Nanobody side chains against a helical face of a bacterial glutaredoxin

The surface covered by the nanobody lay on a bacterial glutaredoxin family protein, where two helical stretches presented a hydrophobic patch bordered by positively charged side chains. The effects on binding described here, like the structures behind them, came from prediction and are at best plausible estimates, since nothing was measured.

Target sequence: MTGSPHITFVTRDRCSICEDLHERVLAHTKRLGIDVVTVDVDTDPALLERYGHTVPVLLRADGTVLAAGRVSTPSLLVALVAAKRSNR

Starting nanobody sequence: QVQLAETGGGLVQPGGARTLSCAASESVQNLIIIGWYRQAPGKPRELVAEINFRGGLTYGDSLKGRFTISRDNAANTVNLQMNNLAPEDTALYYCNAYFYLDGIFDEYWGQGTQVTVSS

Structure prediction before any mutation:
């Protein structure tokens, strides 16, 4: 029952799709009050195994995928609203 | 600023049906999610139903499959069909929408429309 709601943004250095999505994630999660934890896929062997070919990936706290790859802003916003509601 | 206008509330007998309609002042092309919440006196506001821009549907847990949400693109409205109404469905029903317009993502609420189920 304790702990802040958060989502995990799995990213990689020198990835323009990742940088674009990251900027939009940070902007909209701030407005929605969602904490974001950013993880470099190349520093975690389990994440690299699962997501190394699909970054960027946005995950719920329980590890389910909210969004992956090229994501339109409307699709991202649907995913973020869903993430906010599941933490209530 | 986006405005949402609810219609269709009123008094209904138990077992009856009613359709609520929400008209938006902006095009549904800027709509991300639109739907209905309700609040009975002394209770928290709860999700009834919503539809996203791709047609994905979400219903609240307490509805027992009696409610159906649909979008009418020609009328620029979102409708809630309520069937087999019971006293526990008495509440103020609110239209709620998330719009993404001119780079700004915001949430909007209507004023609410009262549905009262009584004998």
């Amino acid at each position: 029952m304790t702990g802040s709601p958060h989502i995990t943004f799995v990213t990689r250095d020198r990835c323009s799709i990742c940088e674009d999505l990251h900027e939009r994630v940070l902007a909209h999660t701030k407005r929605l009050g969602i904490d974001v934890v950013t993880v470099d896929v190349d520093t975690d062997p389990a994440l690299l195994e699962r997501y190394g070919h699909t970054v960027p990936v946005l995950l719920r706290a329980d590890g389910t995928v909210l969004a992956a790859g090229r994501v339109s802003t409307p699709s991202l916003l649907v995913a973020l609203v869903a993430a906010k509601r599941s933490n209530r | 600023q986006v405005q949402l206008a609810e219609t269709g509330g009123g008094l209904v007998q138990p077992g009856g049906a009613r359709t609520l309609s929400c008209a938006a002042s902006e095009s549904v092309q800027n709509l991300i999610i639109i739907g209905w919440y309700r609040q009975a006196p002394g209770k928290p506001r709860e999700l009834v139903a919503e539809i996203n821009f791709r047609g994905g549907l979400t219903y609240g847990d307490s509805l027992k499959g009696r409610f159906t949400i649909s979008r009418d693109n020609a009328a620029n409205t979102v409708n809630l069909q309520m069937n087999n109404l019971a006293p526990e469905d008495t509440a103020l029903y609110y239209c709620n929408a998330y719009f993404y317009l001119d780079g700004i993502f915001d949430e909007y609420w209507g004023q609410g429309t009262q549905v009262t189920v009584s004998s």

Residues were numbered sequentially along each chain, without an antibody numbering scheme. At the outset, the nanobody's Ile32, Ile33, Asn52, Phe53, Tyr98, Tyr100 and Phe105 covered a patch centered on target Pro74, Leu77, Val78 and Val81. Its Tyr37 and Glu50 made polar contacts with target Arg85, and its Asp106 paired with target Arg31. Each step edited the best nanobody so far, called the reference, and was compared with it.

The first step, Tyr100Asp/Phe105Leu in CDR3, ranked worse than the starting design. Tyr100 had rested on target Thr73 and Leu77, and Phe105 on target Leu32, Leu77 and Val81. The variant could not be placed with confidence, so its contacts were unknown, but a charged aspartate was probably a poor substitute for a ring covering hydrophobic surface.

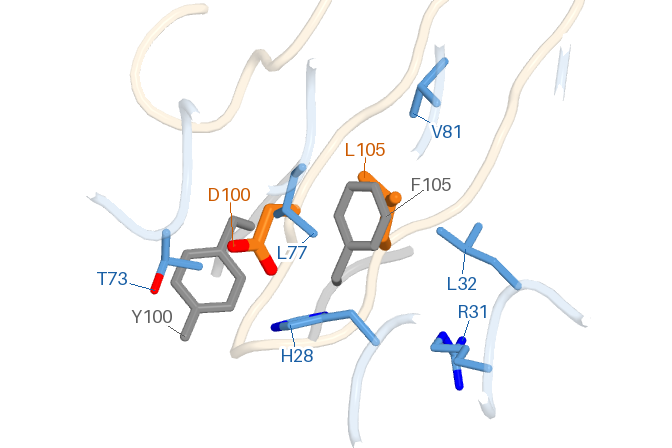
Tyr100Asp/Phe105Leu near target Leu32, Thr73, Leu77 and Val81, with old side chains in gray, new ones in orange and target residues in blue. Throughout, dashed lines are the polar contacts of just the one model drawn; only those that persist from model to model count as bonds in the text.

Glu50Trp/Phe105Ser, in CDR2 and CDR3, was strongly disfavored by the calculation and gave no reliable pose. Tryptophan could not reproduce the salt bridge from Glu50 to target Arg85, while serine put a small polar group where a ring had covered target Leu32, Leu77 and Val81. Either change could have been responsible.

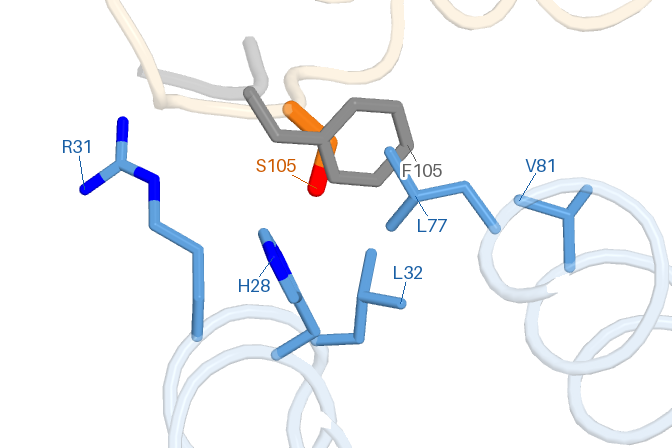
Phe105Ser with target Arg31, Leu32, Leu77 and Val81.

Ile32Tyr/Tyr98Phe, in CDR1 and CDR3, was predicted to impair binding. Ile32 had sat against target Pro74, Leu77 and Val78, and Tyr98 against target Val81. The new binding mode was uncertain. Position 98 lost only a hydroxyl, so crowding by the ring at 32 seemed the likelier cause.

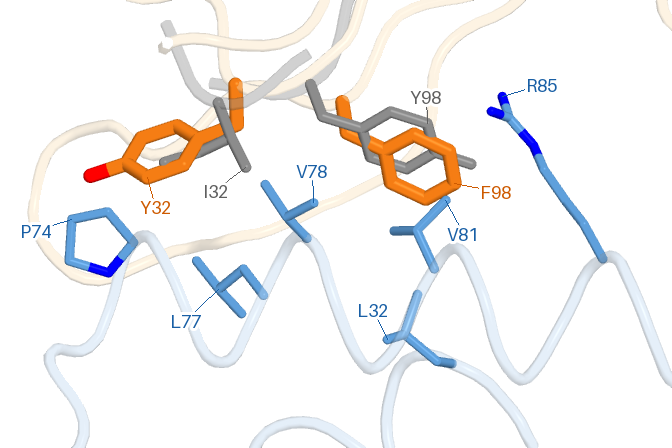
Ile32Tyr/Tyr98Phe beside target Pro74, Leu77, Val78 and Val81.

With Asn52Ile/Phe53Trp in CDR2, the ranking was essentially unchanged. Isoleucine met target Val78 as asparagine had. Tryptophan kept the contact with target Pro74 but not those with Ser75 and Val78, and the nanobody's Ile33 also left target Val78. Added hydrophobic bulk had brought no wider coverage, and the starting design remained the reference.

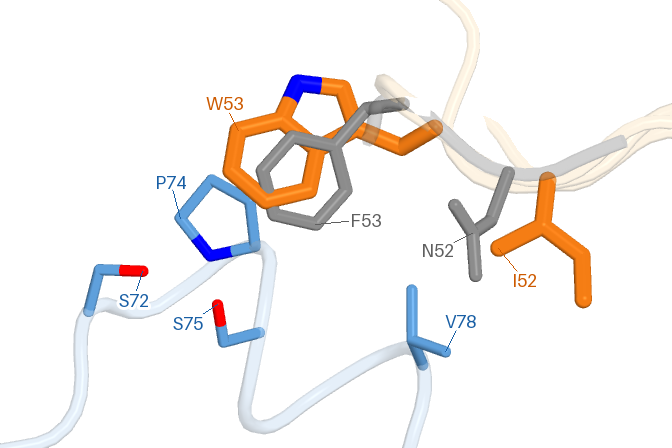
Asn52Ile/Phe53Trp near target Pro74, Ser75 and Val78.

Ile32Trp/Phe53Leu came out far behind in the prediction. The original CDR1 and CDR2 residues had shared target Pro74 and Val78, and without them no dependable pose emerged. Tryptophan may have been too large for the space that isoleucine filled, although the loss of the ring at 53 could also have contributed.

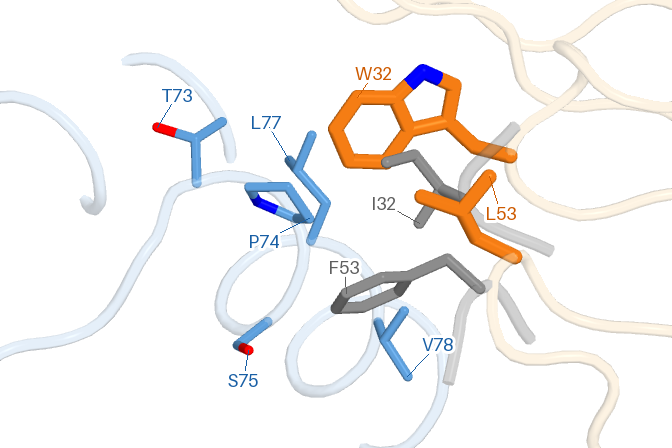
Ile32Trp/Phe53Leu with target Pro74, Ser75, Leu77 and Val78.

Ile33Val/Asp106Glu, in CDR1 and CDR3, was predicted to improve binding and became the reference. The shorter valine kept target Val78 but gave up Val81, and Glu106 did not sustain the salt bridge to target Arg31. Elsewhere, Tyr37 and Glu50 settled against target Arg85 and Tyr100 reached target Pro74, while Ile32 and Phe105 lost some packing. The nanobody may have shifted slightly, but these mixed changes did not clearly explain the gain.

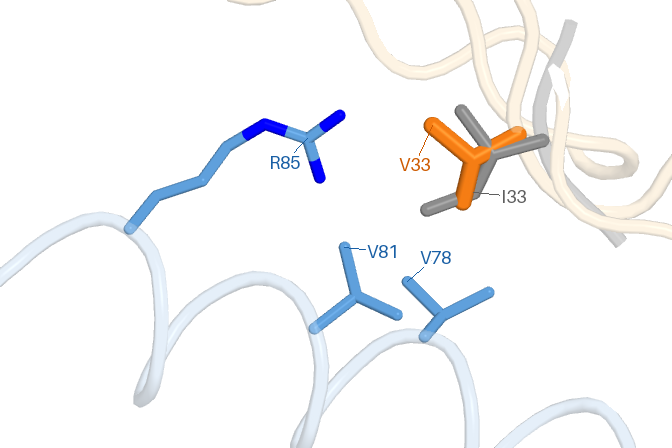
Ile33Val beside target Val78, Val81 and Arg85.

Predicted binding was weaker for Tyr98Leu/Phe105Leu in CDR3. Leu105 preserved the packing on target Arg31, Leu32 and Leu77 that Phe105 made in the new reference, and added a backbone hydrogen bond to that arginine. Leu98, however, only grazed target Val81, which tyrosine had covered. Amid some rearrangement nearby, this suggested that position 98 needed a side chain with more reach.

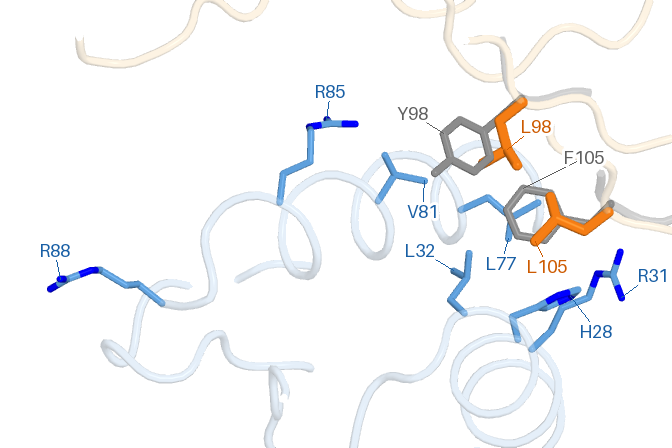
Tyr98Leu/Phe105Leu near target Arg31, Leu32, Leu77 and Val81.

The conservative CDR2 pair Phe53Tyr/Arg54Lys ranked level with the reference and was not retained. Tyr53 stayed on target Pro74 and Val78 and formed hydrogen bonds with target Ser75, including its backbone, while Lys54 kept the bond that arginine had made to that serine. The added bonds perhaps did little more than replace bonds to water.

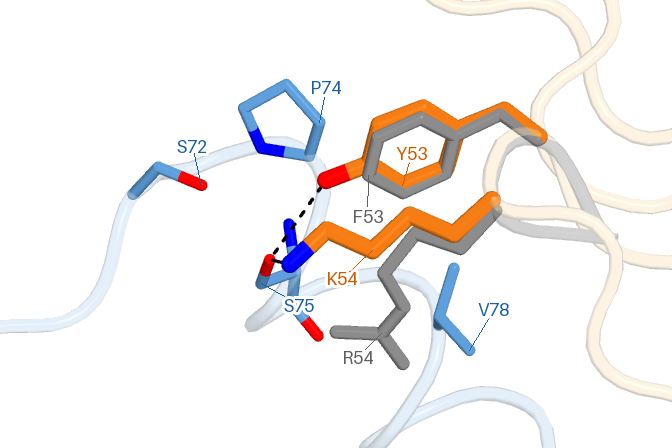
Phe53Tyr/Arg54Lys with target Pro74, Ser75 and Val78.

Phe53Val/Asn96Pro, in CDR2 and CDR3, ranked worse. Valine scarcely reached target Pro74 and Val78, where the ring had packed, and proline lost the hydrogen bond from Asn96 to target Arg85. Proline may also have strained the base of the loop. Ile32 and Phe105 recovered some packing, apparently too little to compensate.

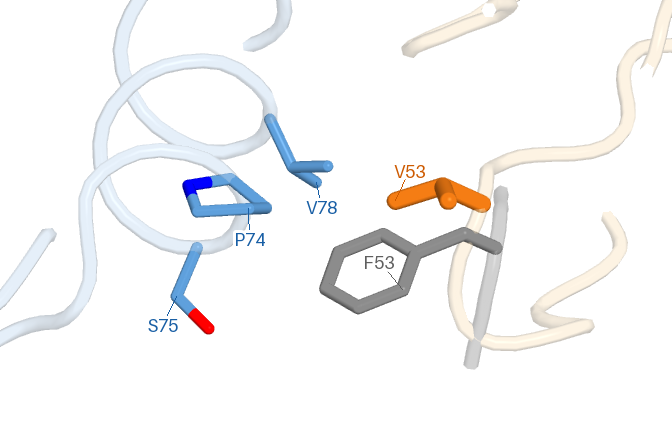
Phe53Val near target Pro74, Ser75 and Val78.

Val33Ala/Phe105Leu, in CDR1 and CDR3, made no appreciable difference to predicted binding and was set aside. Alanine left target Val78 and merely brushed Arg85, while Leu105 held target Leu32 and Leu77 but not Arg31. Arg54 lost its hydrogen bond to target Ser75. The nanobody's Ile32 regained target Pro74 and Val78, possibly offsetting the losses.

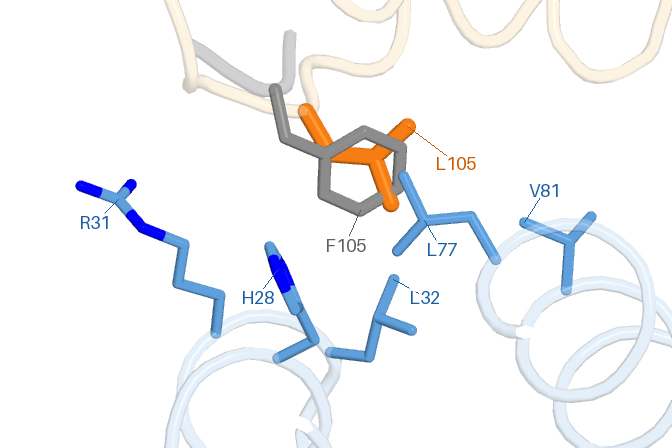
Phe105Leu beside target Arg31, Leu32, Leu77 and Val81.

Arg54Phe/Phe105Leu, in CDR2 and CDR3, came out ahead in the prediction and replaced the reference. Position 54 traded a hydrogen bond to target Ser75 for packing across target Pro74, Ser75 and Val78, taking over the latter two from Phe53. Leu105 again held target Leu32 and Leu77, and Ile104 picked up target Arg31. Since Phe105Leu had accompanied no gain before, the new ring was the more plausible source, though it was never tested alone. Removing a positive charge may also have suited this basic surface.

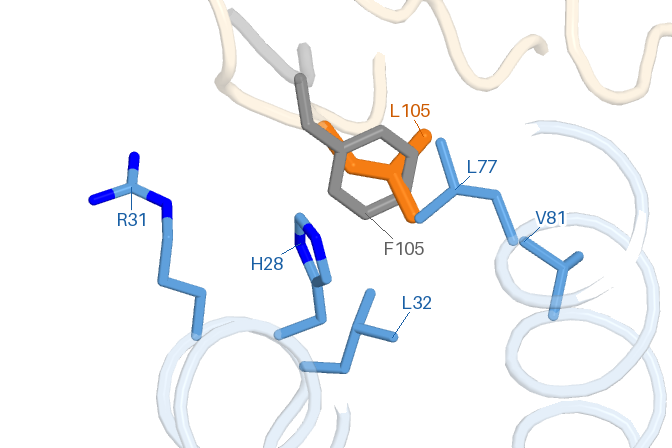
Phe105Leu with target His28, Arg31, Leu32, Leu77 and Val81.

The calculation neither favored nor disfavored Ile104Tyr/Leu105Ala in CDR3, and the reference stood. Tyrosine lay against target Arg31 as isoleucine had, whereas alanine made only glancing contact with target Arg31, Leu32 and Leu77. Either position 105 tolerated a small nonpolar residue, or the ring at 104 made up for the lost packing.

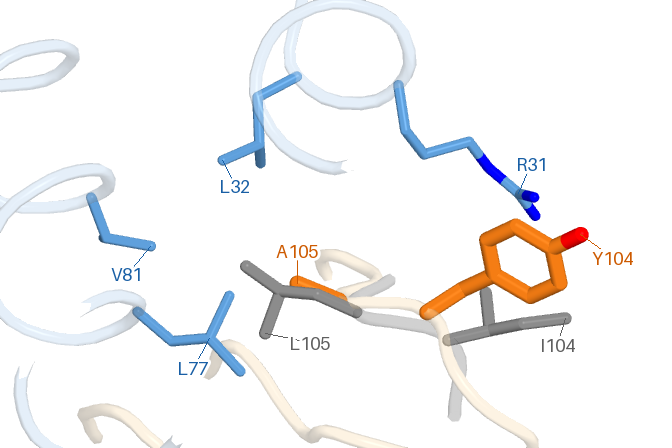
Ile104Tyr/Leu105Ala near target Arg31, Leu32 and Leu77.

For Ile32Trp/Phe53Trp, in CDR1 and CDR2, predicted binding was much weaker. Ile32 had been resting on target Leu77 and Val78, and Phe53 on target Pro74, but the variant found no convincing pose. Trp53 had been tolerated in an earlier background, whereas every variant with a ring at 32 had fallen behind, which pointed to a lack of room there.

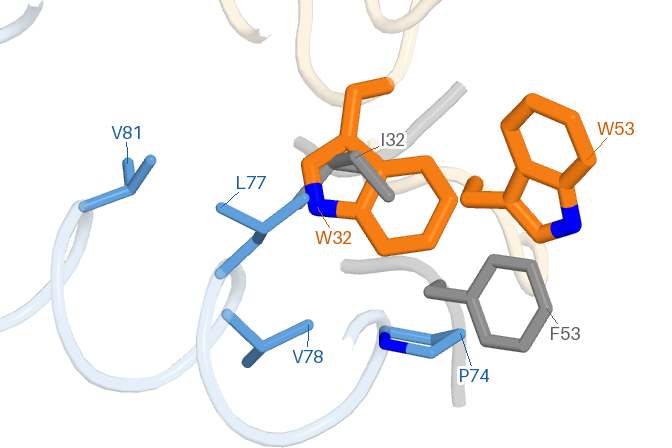
Ile32Trp/Phe53Trp beside target Pro74, Leu77 and Val78.

Tyr98Ala/Tyr100Trp in CDR3 ranked far worse. Trp100 met the same target residues as the tyrosine, His28, Thr73 and Leu77, but Ala98 all but lost target Val81 and Arg85. Val33 also slipped off target Val81, and Leu105 off target Leu77. A gap at 98 was the simplest interpretation, although the larger ring at 100 might have displaced its neighbors.

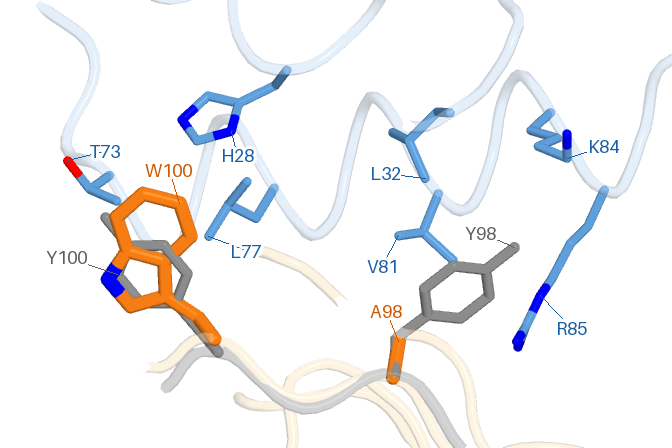
Tyr98Ala/Tyr100Trp with target His28, Thr73, Leu77, Val81 and Arg85.

Ile32Leu/Tyr98Trp, in CDR1 and CDR3, came out about even in the prediction and was not adopted. The new leucine packed on target Leu77 and Val78 just as isoleucine had. Trp98 kept target Val81 and exchanged Arg85 for the target's Leu32, while Tyr37 and Asn96 lost their hydrogen bonds to target Arg85. New hydrophobic contact may have been balanced by these polar losses.

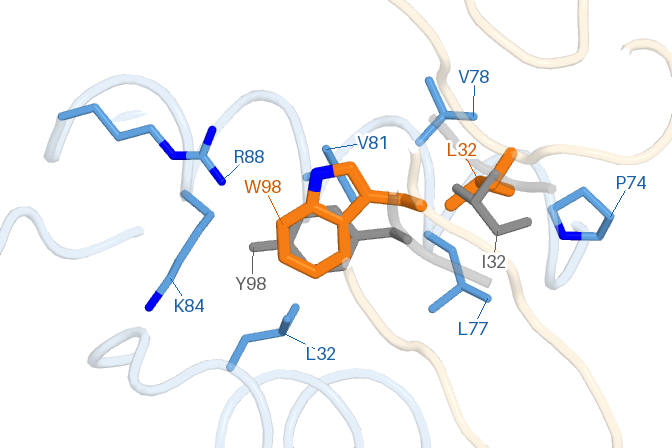
Ile32Leu/Tyr98Trp near target Leu32, Leu77, Val78 and Val81.

Tyr98Pro/Tyr100Gln in CDR3 was predicted to impair binding severely, and its pose was unreliable. It removed the rings that had covered target Val81 and Arg85 on one side and target His28, Thr73 and Leu77 on the other. Neither a short, backbone-constraining proline nor a polar glutamine was likely to replace that surface.

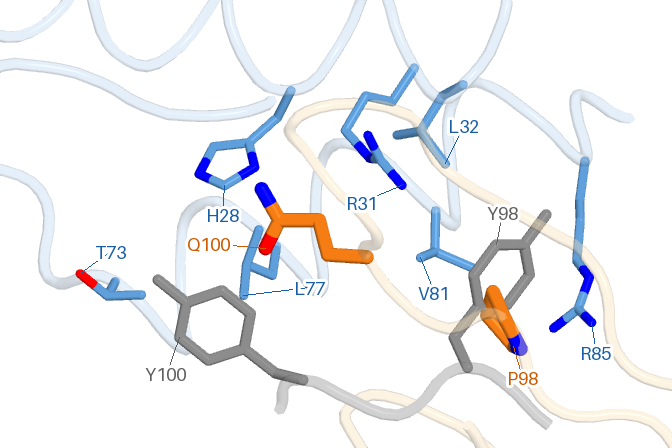
Tyr98Pro/Tyr100Gln laid onto the reference pose, with target His28, Thr73, Leu77, Val81 and Arg85.

Tyr98Trp/Ile104Trp in CDR3 was favored by the calculation and became the reference. Trp98 gave up packing on target Arg85 but spanned target Leu32, Val81 and Lys84, and Leu105 gained target Val81. Trp104 took over the contact with target Arg31, where an aromatic face could suit the arginine's flat, charged end. This time no hydrogen bonds to target Arg85 were lost. Because Trp98 had been neutral with a different partner, neither tryptophan could be credited alone.

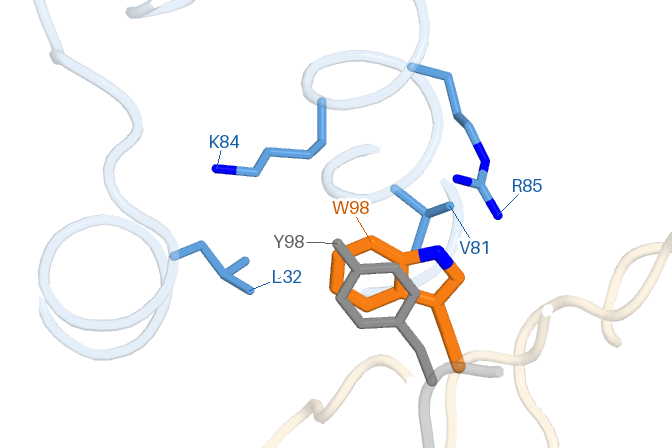
Tyr98Trp beside target Leu32, Val81, Lys84 and Arg85.

This design, Ile33Val/Arg54Phe/Tyr98Trp/Ile104Trp/Phe105Leu/Asp106Glu, was the best overall. It ranked far better than the start, although its predicted interface was only moderately confident.

Final nanobody sequence: QVQLAETGGGLVQPGGARTLSCAASESVQNLIVIGWYRQAPGKPRELVAEINFFGGLTYGDSLKGRFTISRDNAANTVNLQMNNLAPEDTALYYCNAWFYLDGWLEEYWGQGTQVTVSS

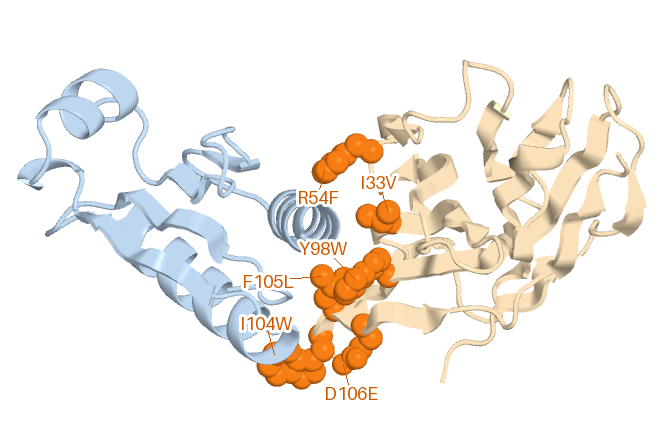
The final complex, with the target in pale blue, the nanobody in pale orange and side chains that differ from the start as orange spheres.

Taken together, the predictions favored broad nonpolar coverage of target Pro74, Leu77, Val78 and Val81, with the caveat that edits always came in pairs. On the nanobody, this meant a medium aliphatic residue at 32, aromatic rings at 53 and 54 over the Pro74 end of the target helix, a large aromatic at 98 over target Val81, and tyrosine at 100 against target His28, Thr73 and Leu77. Valine at 33 and leucine at 105 completed the patch, and both positions tolerated alanine in the pairs tried. At the positively charged rim, the favored design placed Trp104 on target Arg31 and had salt bridges from Glu50, Glu106 and Glu107 to target Arg85, Arg31 and Arg88, respectively, although the Glu106 bridge had been absent when that edit was introduced. The calculation disfavored variants that put a ring at 32, an aliphatic residue at 53, a smaller side chain at 98 or proline at 96, and those that replaced Tyr100 or combined the loss of Glu50 with a polar residue at 105.